Interviewer: This site on a cupin from Alphaproteobacteria mixes hydrophobic side chains with charges of both signs. How does a nanobody cover the greasy parts while satisfying the charged ones?

The target: MCGAHNQDDTNLATGTLQVDDERVRITRYDFQPGQETGWHRHEYPYAVVPLVDGTLRIVDAQGEKLVPLSAGISYSRPAGVEHNVFNGGQAHMAFVEVEMKG

The starting nanobody: EVQLLESGGGEVQPGGSLRLSCAASGFTISDYFLSWYRQAPGKQREWVSTILPNGKTLYAESVKGRFTISRDNAKNTLYLQMSSLRAEDTAVYYCAASKYNRDDDSGFDYWGQGTLVTVKP

The predicted pose of the binder on its target:
Amino acid sequence: MCGAHNQDDTNLATGTLQVDDERVRITRYDFQPGQETGWHRHEYPYAVVPLVDGTLRIVDAQGEKLVPLSAGISYSRPAGVEHNVFNGGQAHMAFVEVEMKG
Amino acid sequence: EVQLLESGGGEVQPGGSLRLSCAASGFTISDYFLSWYRQAPGKQREWVSTILPNGKTLYAESVKGRFTISRDNAKNTLYLQMSSLRAEDTAVYYCAASKYNRDDDSGFDYWGQGTLVTVKP
Repeated sequence: MCGAHNQDDTNLATGTLQVDDERVRITRYDFQPGQETGWHRHEYPYAVVPLVDGTLRIVDAQGEKLVPLSAGISYSRPAGVEHNVFNGGQAHMAFVEVEMKG
Repeated sequence: EVQLLESGGGEVQPGGSLRLSCAASGFTISDYFLSWYRQAPGKQREWVSTILPNGKTLYAESVKGRFTISRDNAKNTLYLQMSSLRAEDTAVYYCAASKYNRDDDSGFDYWGQGTLVTVKP
């Protein structure tokens, strides 16, 4: 997720940059129901650490899928993933994204 | 040989109930993320419910309050209790197991062959 996220768009999730050093970039994302990241491509491999339970609706070139999130139960993805991520639930969603620069 | 074998599917009237079972052999389910997926004719396979190794349960919004996932570690069996069934629940239901948390269905270690649930119109 690049840092070009437009905070003025009312449908966009809020990204809060927490760390950006030579090793990692760590960003907290907050989504009201239905909010989205916008289409983006991941430059780095990354981990997602949910802060709450919920569901993401992830749209990519192959279609869309629902991804369950459980607070504190992480997953990872390689560099090059390209998609749009929506809060697919009825409550506020938050997770931390940890990008590994190598 | 590792195997997941679903059973309990069948035809049911709207508003009815069914219990699906998924018997595992060749591995111990207690350490796995265990999920139910379903695939209706002409649609992509979709996630229904997951039970985590620690026993926490997660549900798709479309089934919350109607479906209950559970497991019996002594019998090495995963269950899905379905109630208040609707026509849109008609699908082939699959159980799946993964050692690690997964964000998509392409990374699961093991899949069952599926059991058909038909909710009459």

Designer: We can compare variants, numbering each chain sequentially rather than by an antibody scheme. Every structure, gain, loss and tie here is computed, not measured.

Interviewer: The start is our first reference. What happens to binding with Lys56Asn and Asp104Val?

Designer: It likely drops sharply. In the reference, CDR2's Lys56 forms a salt bridge with target Asp53, as CDR3's Asp104 does with target Lys65 and Arg77. Both binder charges disappear, but the variant can't be placed reliably, and neither edit can be singled out.

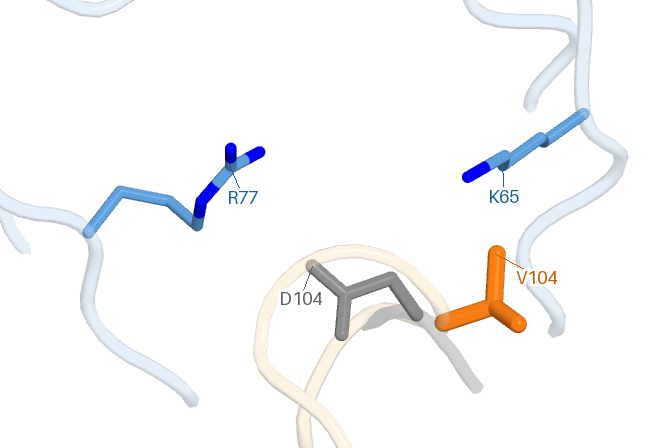
Asp104Val, with the old side chain gray, the new one orange, and target Lys65 and Arg77 blue. Throughout, dashed lines are the polar contacts of just the one model drawn; the description keeps to bonds found in a majority of the models.

Interviewer: What's the verdict on Asp105Pro?

Designer: Unfavourable, with much weaker predicted binding. This CDR3 aspartate has no lasting target contact, and the variant's placement is uncertain, so contacts don't explain it.

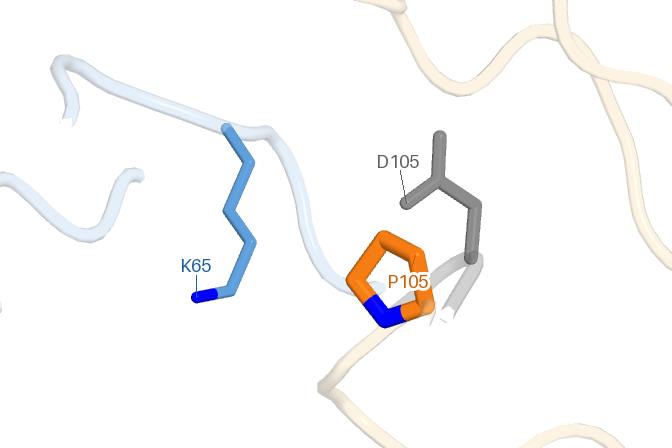
Asp105Pro beside target Lys65.

Interviewer: Does Lys56Pro reduce binding?

Designer: Yes, greatly, in the prediction. Proline can't reproduce the lysine's salt bridge to target Asp53 or hydrogen bond to Ser70, and it may distort CDR2. No dependable complex emerges.

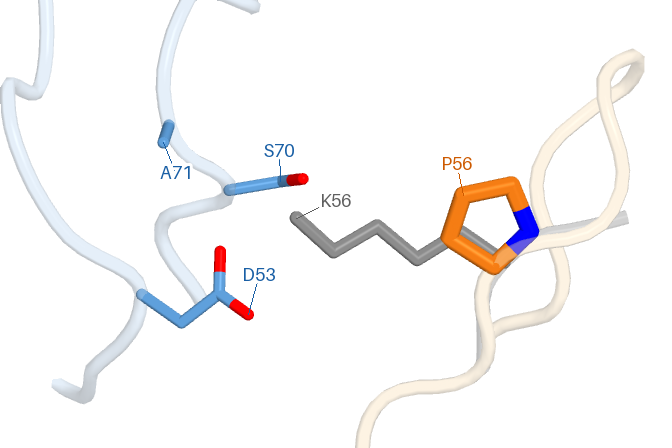
Lys56Pro laid onto the earlier design's pose, near target Asp53, Ser70 and Ala71.

Interviewer: Is Asn101Gln with Asp103Glu harmful or helpful?

Designer: Helpful, the predictions say, and this becomes the reference. Both CDR3 side chains lengthen by a carbon. Position 101 trades a hydrogen bond to target Ser74's backbone for one to Pro68's. Glu103 keeps the salt bridge to target Arg77, adds a hydrogen bond to Tyr75, and reaches Ile58 and Val67. Extra reach plausibly helps, though the edits share the credit.

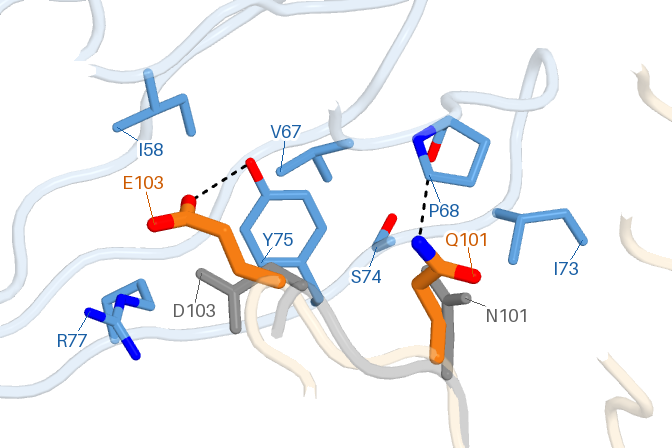
Asn101Gln and Asp103Glu among target Ile58, Val67, Pro68, Ser74, Tyr75 and Arg77.

Interviewer: Would Asp105Pro, made on this reference, bind less well?

Designer: No, it's expected to bind better, and it's carried forward. The proline only grazes target Lys65, and binder Asp104 loses its salt bridge there, so contacts offer little explanation. Given the earlier result, perhaps a stiffer backbone suits the loop only with its new neighbours.

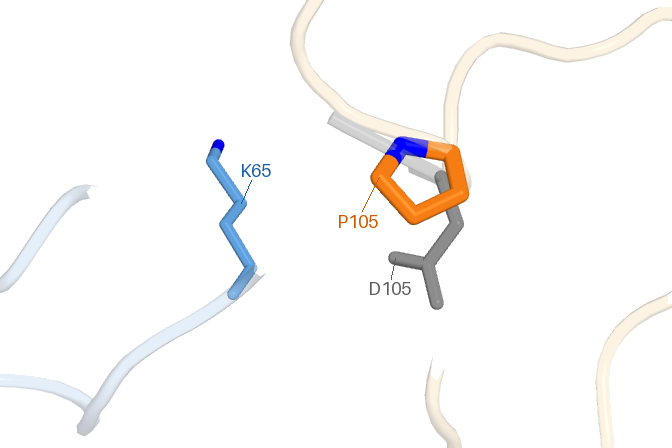
Asp105Pro near target Lys65.

Interviewer: Does the Leu58Phe and Gly107Asp variant retain less affinity?

Designer: No, it's predicted to hold more, and becomes the reference. CDR2's Leu58 rested against target Pro68; the broader ring also covers Asp53, Leu69 and Ser70. CDR3's Asp107 just brushes target Arg77. The added packing may outweigh losses elsewhere, including a salt bridge from Glu103 to target Lys65, but this step doesn't separate the edits.

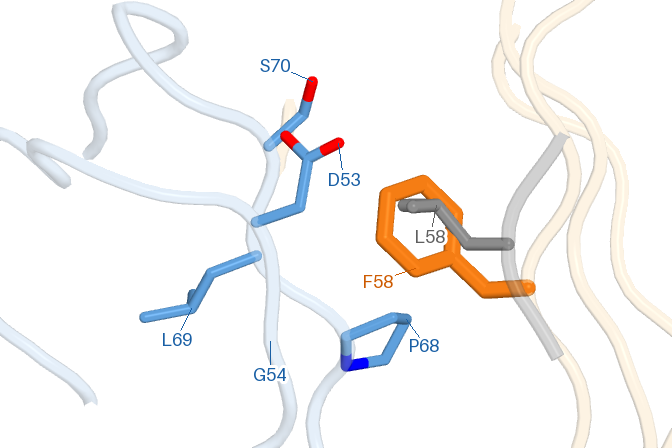
Leu58Phe with target Asp53, Pro68, Leu69 and Ser70.

Interviewer: What happens with Arg102Ser and Glu103His?

Designer: Binding likely falls steeply, with no trustworthy structure. Binder Arg102 hardly met target Val67, whereas Glu103 paired with target Arg77. Losing the acid is a plausible cause, though not an isolated one.

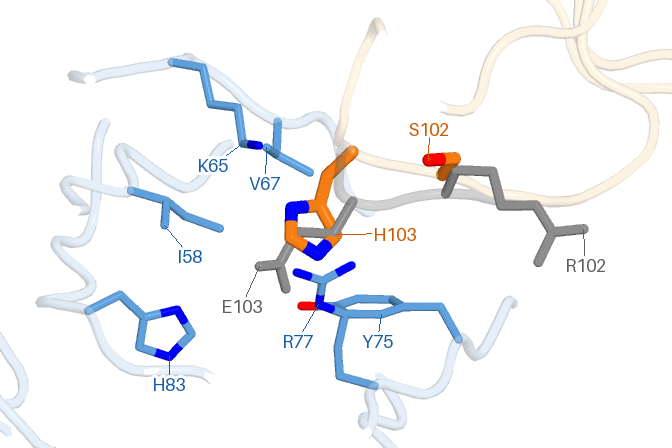
Arg102Ser and Glu103His near target Val67, Tyr75 and Arg77.

Interviewer: And the verdict on Thr50Met?

Designer: Neutral. Predicted binding is about unchanged, so threonine stays. This CDR2 position goes from skimming target Pro68 to pressing against it, while binder Lys56 loses packing with target Asp53, possibly cancelling any benefit.

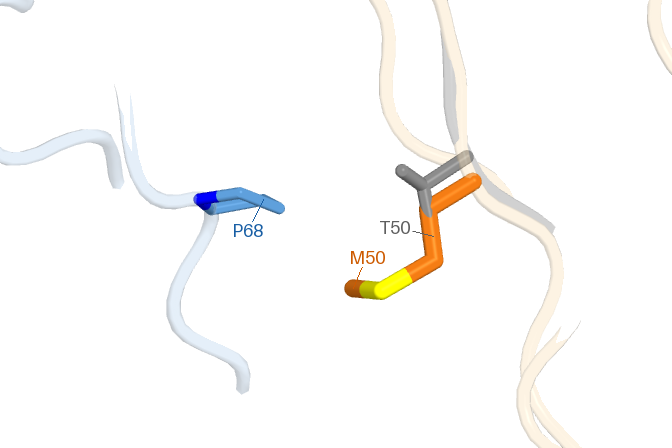
Thr50Met beside target Pro68.

Interviewer: Do Arg102Pro and Asp104Phe reduce binding?

Designer: Yes, the computed loss is large. Position 102 still only grazes target Val67, while Phe104 lies against target Lys65 and Arg77. Removing an acid near those positive charges may hurt, or proline may strain the loop.

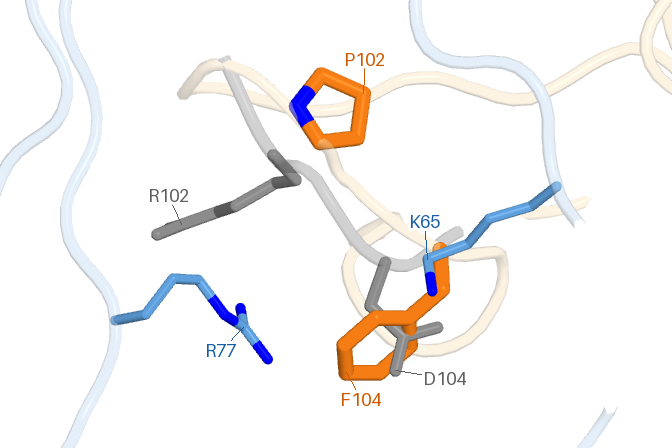
Arg102Pro and Asp104Phe with target Lys65 and Arg77.

Interviewer: Is Lys56His with Gln101Phe harmful or helpful?

Designer: Very harmful, as modelled. His56 lets go of target Asp53 and Ser70. Phe101 spreads over the target's hydrophobic patch but gives up the backbone hydrogen bond to Pro68, and binder Glu103 loses its bond to target Tyr75. Extra packing and new CDR3 salt bridges apparently don't compensate.

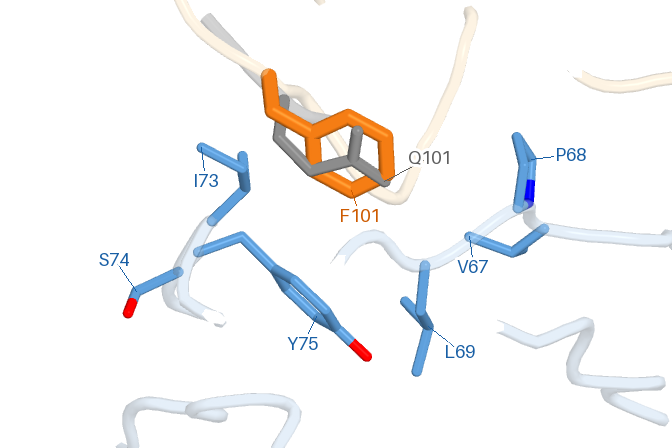
Gln101Phe among target Val67, Pro68, Leu69, Ile73 and Tyr75.

Interviewer: Would Phe33Val with Phe58Lys bind less well?

Designer: Yes, far less well, by prediction. In CDR1, valine loses the ring's contact with target Ile73. Lys58 forms a salt bridge with target Asp53 but covers less surface, and binder Lys56 loses its hydrogen bond to target Ser70. Either missing ring could matter.

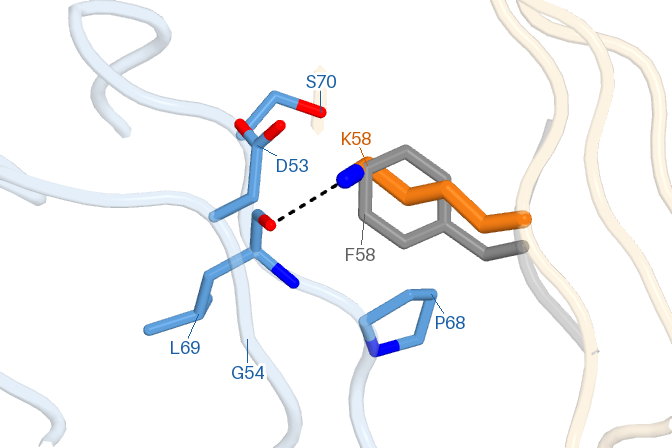
Phe58Lys near target Asp53, Pro68, Leu69 and Ser70.

Interviewer: Does Leu52Trp with Asp104Leu retain less affinity?

Designer: Yes, much less is predicted. Both original contacts were light: CDR2's Leu52 with target Ser70, and Asp104 with target Lys65 and Arg77. Added bulk or lost charge might be responsible, but there's no reliable structure to consult.

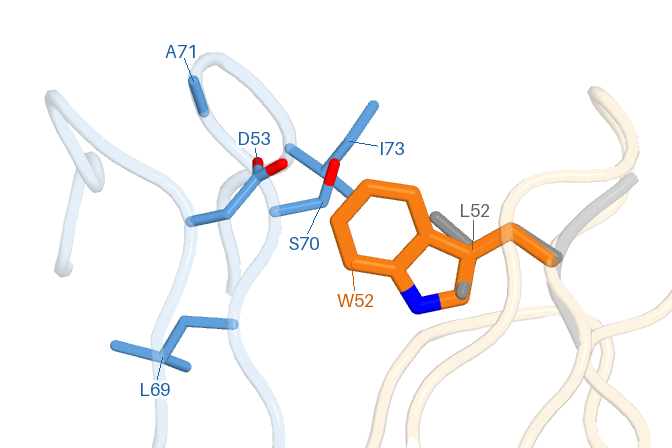
Leu52Trp laid onto the earlier design's pose, near target Asp53, Ser70 and Ile73.

Interviewer: What happens to binding with Thr50Ile?

Designer: It likely goes down. Isoleucine meets target Pro68 more fully, and binder Glu103 gains a salt bridge to target Lys65, so contacts don't account for the decline. As with methionine, more hydrophobic bulk brings no advantage.

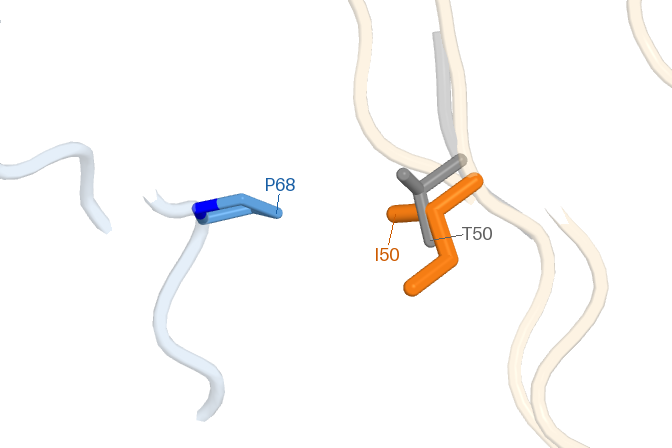
Thr50Ile beside target Pro68.

Interviewer: What's the verdict on Asp107Ile?

Designer: Neutral, with similar computed binding, so the reference stands. A faint contact with target Arg77 vanishes, and binder Glu103 swaps its hydrogen bond to target Tyr75 for bonds to Lys65. That tolerance suggests Phe58 mattered more in the earlier paired step.

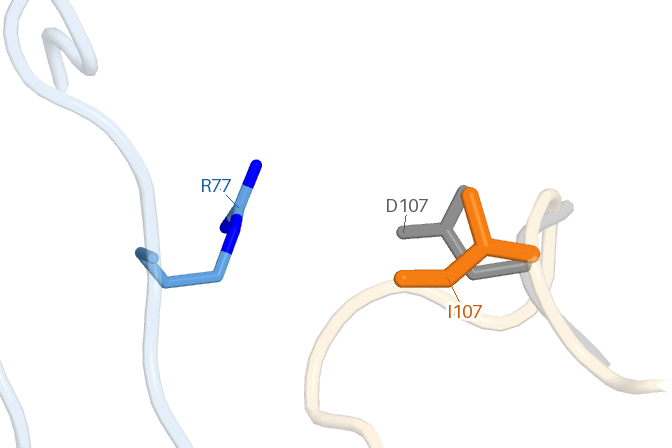
Asp107Ile near target Arg77.

Interviewer: Does Gln101Val reduce binding?

Designer: Yes, it's predicted to. Valine still sits against target Tyr75, but its side chain can't hydrogen-bond to Pro68's backbone, which suggests that glutamine's amide contributes.

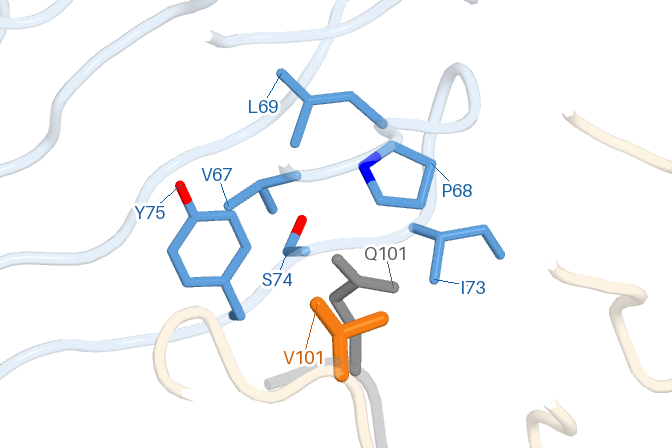
Gln101Val with target Pro68, Ile73 and Tyr75.

Interviewer: Is Glu103Tyr harmful or helpful?

Designer: Strongly harmful, the predictions suggest. Tyrosine packs widely and hydrogen-bonds to target His83, yet forfeits the Arg77 salt bridge and the Tyr75 hydrogen bond. This spot seems to prefer a carboxylate to a ring.

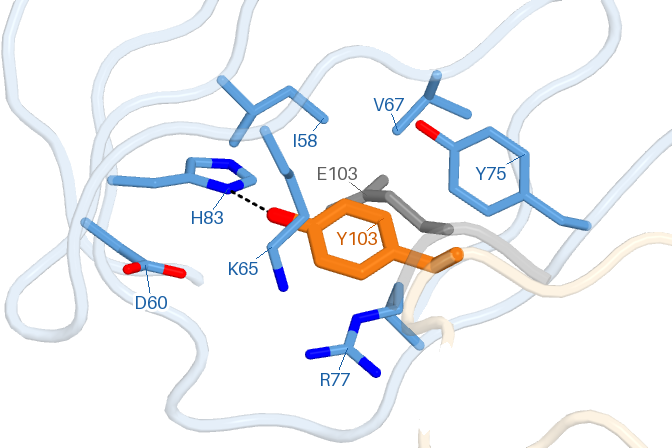
Glu103Tyr among target Ile58, Lys65, Tyr75, Arg77 and His83.

Interviewer: Would Phe58Tyr with Asp107Ser bind less well?

Designer: Yes, it's expected to bind far less well. Tyr58 hydrogen-bonds to target Asp53 and Ser70 but loses Leu69, and Ser107 has no lasting contact. Since position 107 tolerated isoleucine, I suspect the cost of burying tyrosine's hydroxyl, though that edit isn't tested alone.

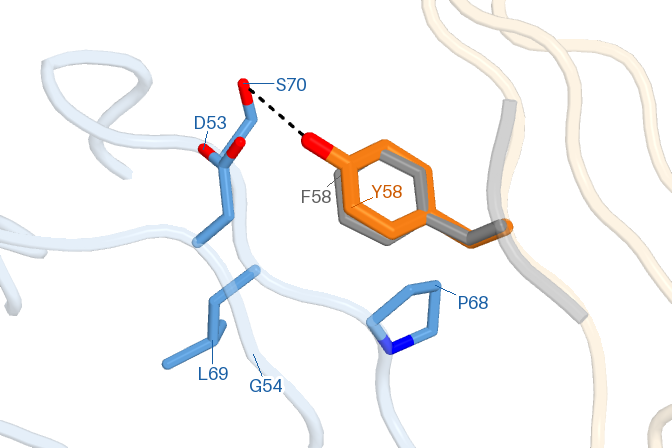
Phe58Tyr with target Asp53, Pro68, Leu69 and Ser70.

Interviewer: Which design comes out best overall?

Designer: The one carrying Leu58Phe, Asn101Gln, Asp103Glu, Asp105Pro and Gly107Asp. It's predicted to bind far better than the start, with a confidently modelled interface.

Its sequence: EVQLLESGGGEVQPGGSLRLSCAASGFTISDYFLSWYRQAPGKQREWVSTILPNGKTFYAESVKGRFTISRDNAKNTLYLQMSSLRAEDTAVYYCAASKYQREDPSDFDYWGQGTLVTVKP

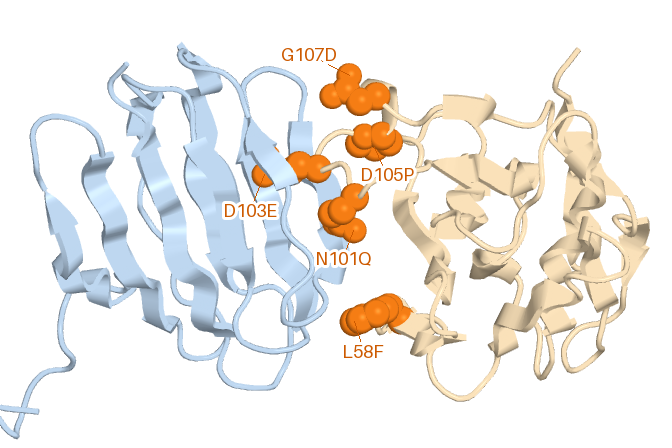
The final complex, with the target pale blue, the binder pale orange, and side chains that differ from the start as orange spheres.

Interviewer: So what does this target want from a binder?

Designer: In CDR3, the predictions favor glutamate at 103, reaching target Arg77 and Tyr75, and glutamine at 101, bonding to target Pro68's backbone. Proline at 105 helps in their company but hurts in the starting loop. In CDR2, they favor lysine at 56 for target Asp53 and Ser70, and phenylalanine at 58 across target Pro68 to Ser70. Around these, binder Phe33 covers target Ile73, framework Trp47 lies on target Leu66 and Pro68, and framework Glu61 hydrogen-bonds to target Gln90.

They give no reason to enlarge position 50, and every variant with a hydrophobic residue at 104 fares poorly, though always alongside another edit. Above all, they argue against trading the polar bonds at 56, 101 and 103 for more packing.